Scientist: The target is H/ACA ribonucleoprotein complex subunit 2 from Perkinsus: MSDTETPSTTLYVSPIADPLMGGKLNARAMKLVKKAATSKNLRRGVPEVLKAIRKGQKGMVLLAADVYPVDVIAHVPAYCEKKGIPYAYVPSRQALGTACQTKRAASVVLVTEPKEDSTYTKTYEQVHKGVVAINPYL

The starting nanobody, numbered sequentially, is: QVQLQESGGGLVQAGGSLRLSCAASGSLVSSYNMTWYRQAPGKQREWVATMVSDGETFYASSVEGRFTLSRDNAKNTVYLQMNSLKPEDTAVYYCNLRKRGTHYWGQGTQVTVSS

A model of the two together, with the target as the first chain:
């Protein structure tokens, strides 16, 4: 018989949830994620995102600020900084998962850098501008 | 030498307004990203708002709709208009100019919002 752990999570937004997008930039980011997912230009999940970056994939990383325990994604920002990949936090892993067109929450995504003829280029540039503007580590 | 001077802080009742100023010398506020941060005692520094060189503004969700960035290029000054202030807005507010990866900081101005 296994011991039952408390089902509730302590909502603890780690200090590492920096920078955290405001509502207008977050809305643009969710639109971007949906467009990228539709065109199969999205990587989802810590192992897949880190593998893509290691192999030289360029793009932009979005992390959910409400992931618990924080250790699940705590190493991703430093890795992005090392590889020159822009990143920022979005408020909700559930919203991020919905934007990925899945019912499962998403903790981290990589939106791949658009090619010349990509349908999401304009939205990508708008979000990228905001991410670079608000992230002090870039 | 880039130098930033904040002013306009003070004590204000909840629901009130303040306007912070950040006067710059040694660099044009219109040429670089201008950012406000704040830090409450015992807490980490928090991003508040950023204006990029073309004038586009970005706000933290905690202040969006209440705070407004603007600038006066003739006075080389950025302003943070803070309306509908709450006790949780109490902090030292810092102005920041980012020039080619280098951050320049003001000394900060205290904002205290009483309940």
């Amino acid at each position: 018989m296994s011991d039952t752990e408390t089902p509730s999570t302590t909502l603890y937004v780690s200090p590492i949830a920096d920078p955290l997008m405001g509502g207008k930039l977050n809305a643009r980011a969710m639109k971007l994620v949906k467009k990228a997912a539709t065109s199969k230009n999205l990587r989802r999940g810590v192992p897949e995102v880190l593998k893509a970056i290691r192999k030289g994939q360029k793009g932009m990383v979005l992390l959910a600020a409400d992931v618990y325990p924080v250790d699940v994604i705590a190493h991703v920002p430093a890795y992005c900084e090392k590889k020159g990949i822009p990143y920022a936090y979005v408020p909700s892993r559930q919203a991020l998962g919905t934007a990925c067109q899945t019912k499962r929450a998403a903790s981290v995504v990589l939106v791949t850098e658009p090619k010349e003829d990509s349908t999401y280029t304009k939205t990508y540039e708008q979000v990228h501008k905001g991410v670079v503007a608000i992230n002090p580590y870039l | 030498q880039v130098q930033l001077q904040e002013s306009g802080g003070g004590l204000v009742q909840a629901g009130g307004s303040l306007r912070l100023s950040c006067a710059a010398s040694g660099s044009l506020v219109s040429s670089y990203n201008m950012t406000w941060y704040r830090q409450a005692p015992g807490k980490q520094r928090e991003w508040v708002a950023t204006m990029v060189s073309d004038g586009e503004t970005f706000y933290a969700s905690s202040v969006e709709g209440r705070f407004t960035l603007s600038r006066d290029n003739a006075k080389n000054t950025v302003y943070l208009q803070m309306n509908s202030l709450k006790p949780e807005d109490t902090a030292v507010y810092y102005c920041n100019l980012r020039k080619r990866g280098t951050h320049y900081w003001g000394q900060g101005t205290q904002v205290t919002v009483s309940s």

Colleague: All structures here are modeled, so every effect on binding is a prediction rather than a measurement.

Scientist: The first round is F58S/Y59I. The binder's F58 rests against target L25, G130, A133 and I134, while its CDR2 neighbor Y59 grazes target G22. What happens?

Colleague: Predicted binding is far weaker, and no reliable pose emerges. Serine probably cannot cover the surface that the ring did, though Y59I may contribute.

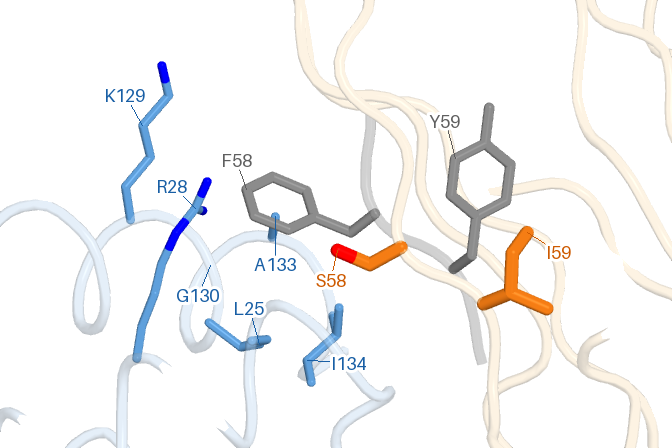
F58S/Y59I near target L25, G130, A133 and I134, with old side chains gray, new ones orange and target residues blue. These views use one predicted model apiece and draw its polar contacts as dashes; the text counts only contacts that most of the models share.

Scientist: F58W/R98F enlarges that ring and replaces a CDR3 arginine that hydrogen-bonds to the backbone of target N135 and L138.

Colleague: It underperforms badly in silico, with no dependable placement. Phenylalanine cannot donate those bonds, and tryptophan may fit poorly.

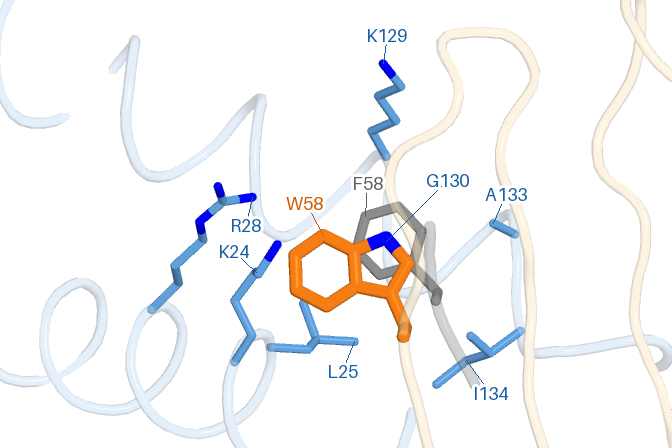
F58W beside target L25, G130, A133 and I134.

Scientist: What about N33D/R98K? N33, in CDR1, only brushes target A133.

Colleague: The pair is predicted to boost binding and becomes the baseline. D33 still brushes A133, while K98 bonds to the backbone of target V132 and L138. Lysine's charged tip plausibly suits backbone oxygens, but either replacement could explain the gain.

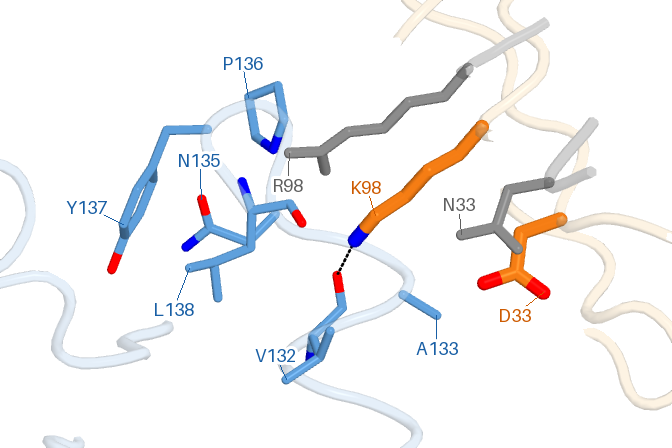
N33D/R98K near target V132, A133 and L138.

Scientist: T50V/V52L/E56F/K98M changes that lysine and three CDR2 residues. T50 lies against target A133, V52 grazes target K129 and A133, and E56 forms salt bridges with target K24, R28 and K129.

Colleague: This is expected to reduce affinity sharply. No convincing complex emerges, possibly because nonpolar side chains can supply neither the salt bridges nor lysine's hydrogen bonds.

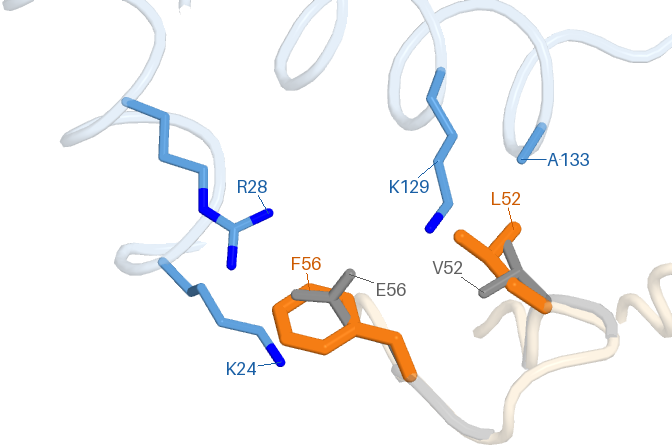
E56F and V52L laid onto the earlier pose, near target K24, R28, K129 and A133.

Scientist: And V52L/F58Y? In the baseline, V52 makes those glancing contacts and F58 sits against target K24, L25 and G130.

Colleague: This design is predicted to bind more tightly and is carried forward. Y58 keeps the ring's contacts and adds a hydrogen bond to target R28, while L52 remains peripheral. The new hydroxyl is a likely contributor, although other contacts also shift, with binder T35 gaining a bond to the backbone of target A133.

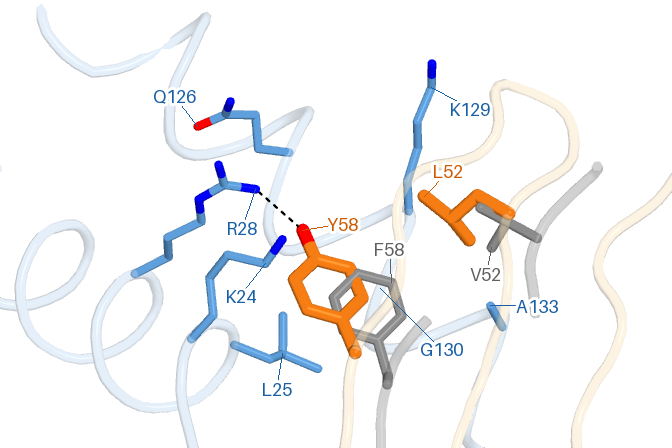
V52L/F58Y with target K24, L25, R28 and K129.

Scientist: K98R/T102I alters CDR3, where K98 bonds to target V132 and L138 and T102 has no lasting contact.

Colleague: Predicted binding is essentially unchanged, so the baseline stays. R98 leans on V132 and bonds to the L138 backbone, while I102 finds no steady partner. Either positive side chain seems acceptable at 98.

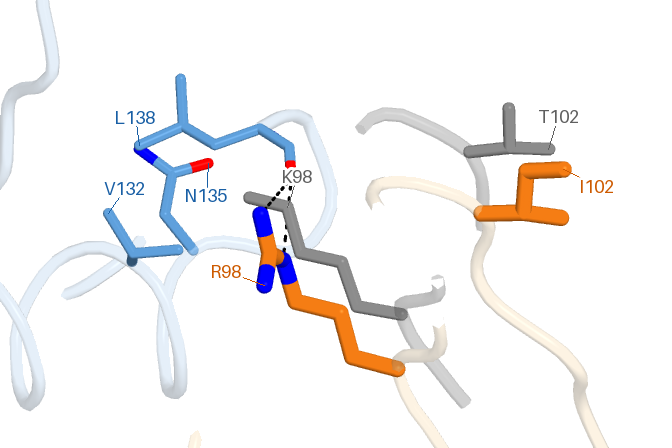
K98R/T102I with target V132, N135 and L138.

Scientist: How does T35S/T57G/Y58H/H103P fare? Besides the tyrosine, it changes T35, which bonds to target A133, T57, whose backbone bonds to target K24, and CDR3's H103, which bonds to the backbone of target P136 and L138.

Colleague: It is predicted to diminish binding greatly, and its placement is uncertain. Proline cannot donate H103's bonds and glycine may loosen CDR2, but the four effects cannot be separated.

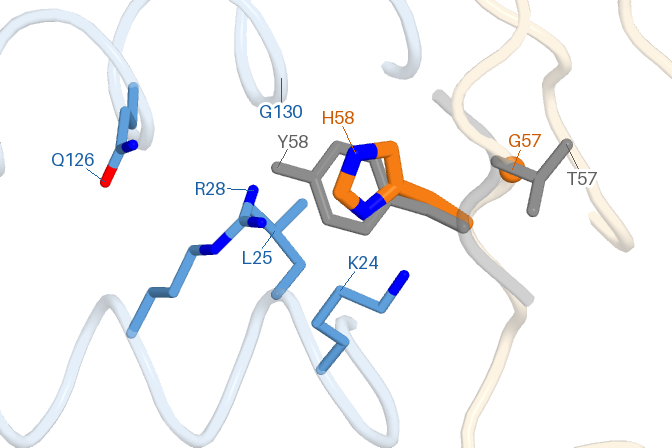
Y58H and T57G near target K24, L25 and R28.

Scientist: L28S/T57W/Y59Q/K98R revisits T57 and K98, along with Y59, which skims target G22 and G23. The binder's L28, in CDR1, has no steady contact.

Colleague: It outperforms the baseline in silico, and all four replacements are kept. Q59 forms a backbone-to-backbone hydrogen bond with target G22, W57 retains the bond to target K24, R98 bonds to target L138, and S28 remains unengaged. The binder's framework W47 gains contacts with target D18 and P19 while losing M21. The binder may simply sit better, with no single replacement clearly responsible.

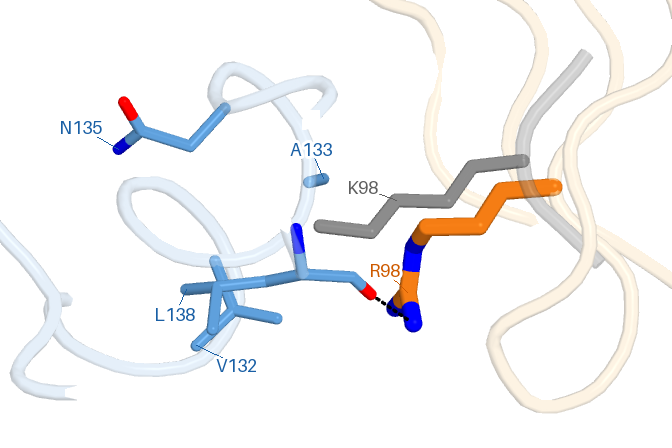
K98R beside target V132, A133, N135 and L138.

Scientist: T50S/D54H/W57Y/Y58L stays within CDR2. T50 now meets target A133 and I134, D54 grazes target K129, and W57 and Y58 hold the target helix around K24.

Colleague: Predicted binding is much weaker. L58 retains only target K24, S50 scarcely reaches its partners, and the bond between Q59 and target G22 disappears. H54 and Y57 behave like their predecessors, so smaller side chains at 50 and 58 are the likelier cause.

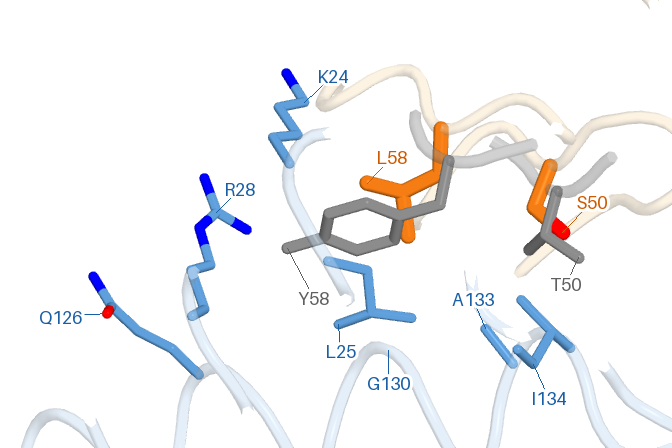
Y58L and T50S near target K24, R28, A133 and I134.

Scientist: What about L52M/Y58F? L52 now rests on target K129, and Y58 bonds to target R28.

Colleague: The variant is predicted to bind far more weakly. M52 touches target K129 and A133, but F58 loses target R28 and G130, and R98 loses its bond to target L138. This suggests the hydroxyl matters, without clearing the methionine.

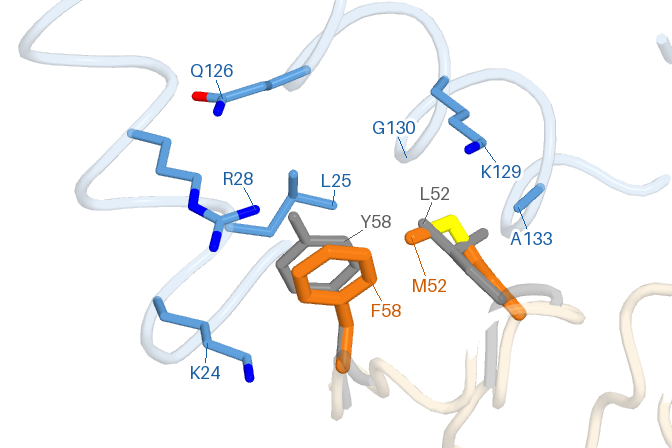
L52M/Y58F with target R28, K129, G130 and A133.

Scientist: T50I/R98I puts isoleucine where threonine meets target A133 and I134, and where arginine bonds to target L138.

Colleague: That is expected to reduce affinity greatly, and no trustworthy pose results. Isoleucine cannot make arginine's bond and may crowd position 50.

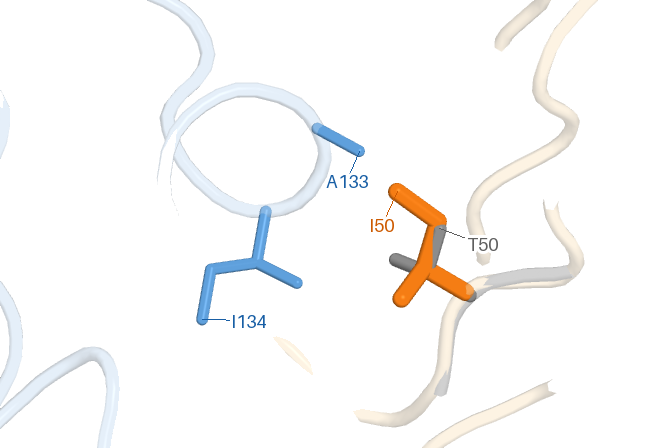
T50I laid onto the earlier pose beside target A133 and I134.

Scientist: And T35N/E56D/Y58F/G101K? T35 now grazes target A133, E56 pairs with target K24 and R28, Y58 also bonds to R28, and CDR3's G101 skims target L138.

Colleague: In silico, it underperforms by a wide margin. N35 bonds to the A133 backbone, D56 keeps both salt bridges, and K101 remains marginal. F58 touches R28 without a hydrogen bond, and binder S61 loses its backbone bond to target L20. The missing hydroxyl is again a suspect.

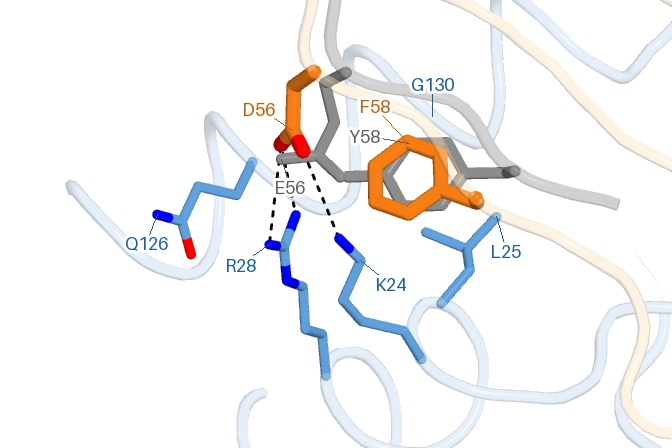
Y58F and E56D near target K24, L25 and R28.

Scientist: D33S/T50R/L52F/R98Y changes D33 and T50, both against target A133, along with L52 on target K129 and R98 at target L138.

Colleague: Predicted binding is far weaker, with no settled arrangement. Arginine may be too bulky at 50, and tyrosine lacks the positive charge at 98.

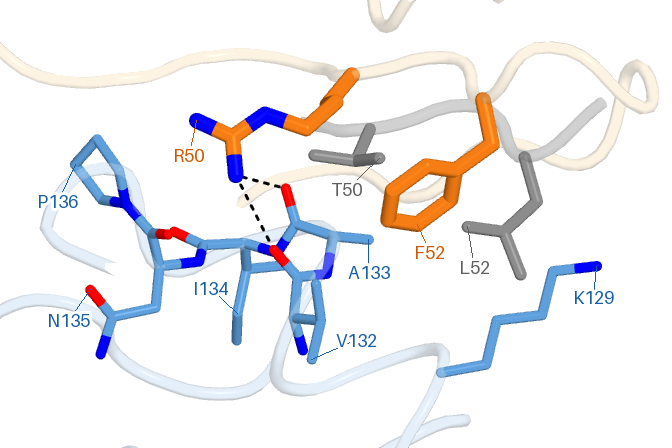
T50R and L52F near target K129, A133 and I134.

Scientist: E56Q/Y58W replaces both side chains that engage target R28. What follows?

Colleague: The pair is predicted to diminish binding severely. Q56 has no steady contact, and W58 touches target K24 and L25 without bonding to R28. Framework contacts shift too, suggesting that the charge and the hydroxyl help position the binder.

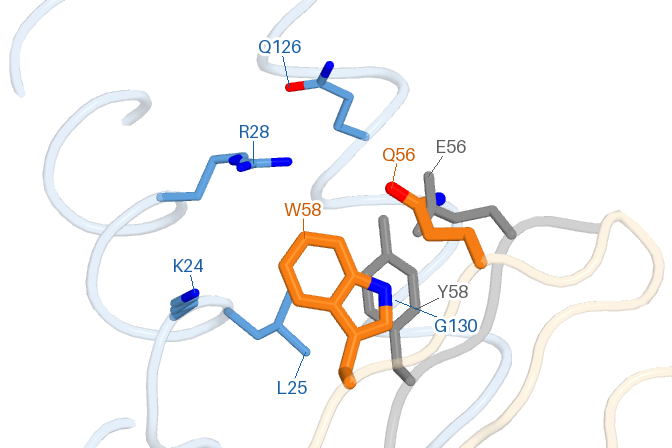
E56Q/Y58W beside target K24, L25 and R28.

Scientist: And Q59N/R98F, at residues that bond to the backbone of target G22 and L138, respectively?

Colleague: It is predicted to bind more weakly. N59 keeps its backbone bond, but F98 has no lasting contact, which points toward the loss of arginine.

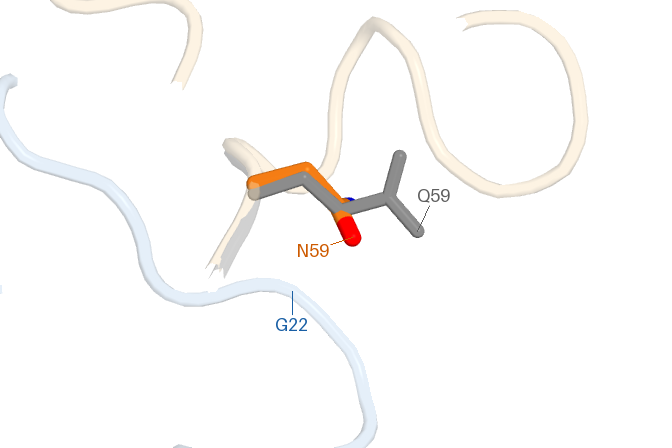
Q59N beside target G22.

Scientist: Which design is best overall?

Colleague: The round eight baseline, carrying L28S/N33D/V52L/T57W/F58Y/Y59Q, has a confidently modeled interface and is predicted to bind far more tightly than the start: QVQLQESGGGLVQAGGSLRLSCAASGSSVSSYDMTWYRQAPGKQREWVATMLSDGEWYQASSVEGRFTLSRDNAKNTVYLQMNSLKPEDTAVYYCNLRKRGTHYWGQGTQVTVSS

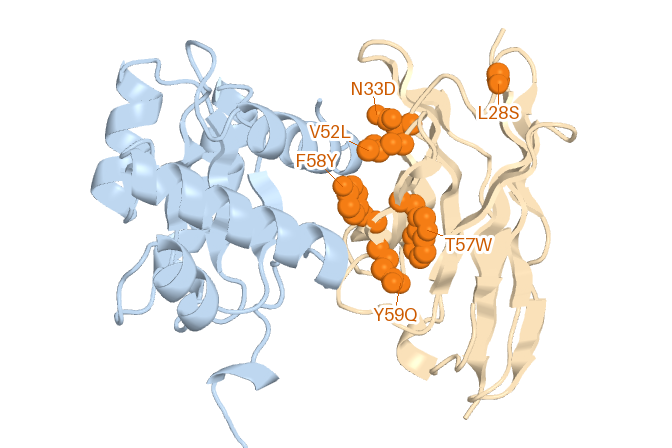
The final complex, with the target pale blue, the binder pale orange and side chains that differ from the start as orange spheres.

Scientist: What does this target want from a binder?

Colleague: The predictions favor tyrosine at 58, covering target K24, L25 and G130 while bonding to R28, and an acidic residue at 56 for target K24 and R28. They also favor a compact threonine at 50 against target A133 and I134, and arginine or lysine at 98 for the backbone of target L138. Binder H103 and Y37 hold the target around P136, while binder W47, Q59, S61 and E64 line its loop from D18 to G23.

Positions 57 and 59 bond through their backbones and appear more tolerant. Because the replacements all come in groups, these preferences are inferences, but the predictions argue against neutralizing 56, replacing Y58 or T50, or putting a hydrophobic residue at 98.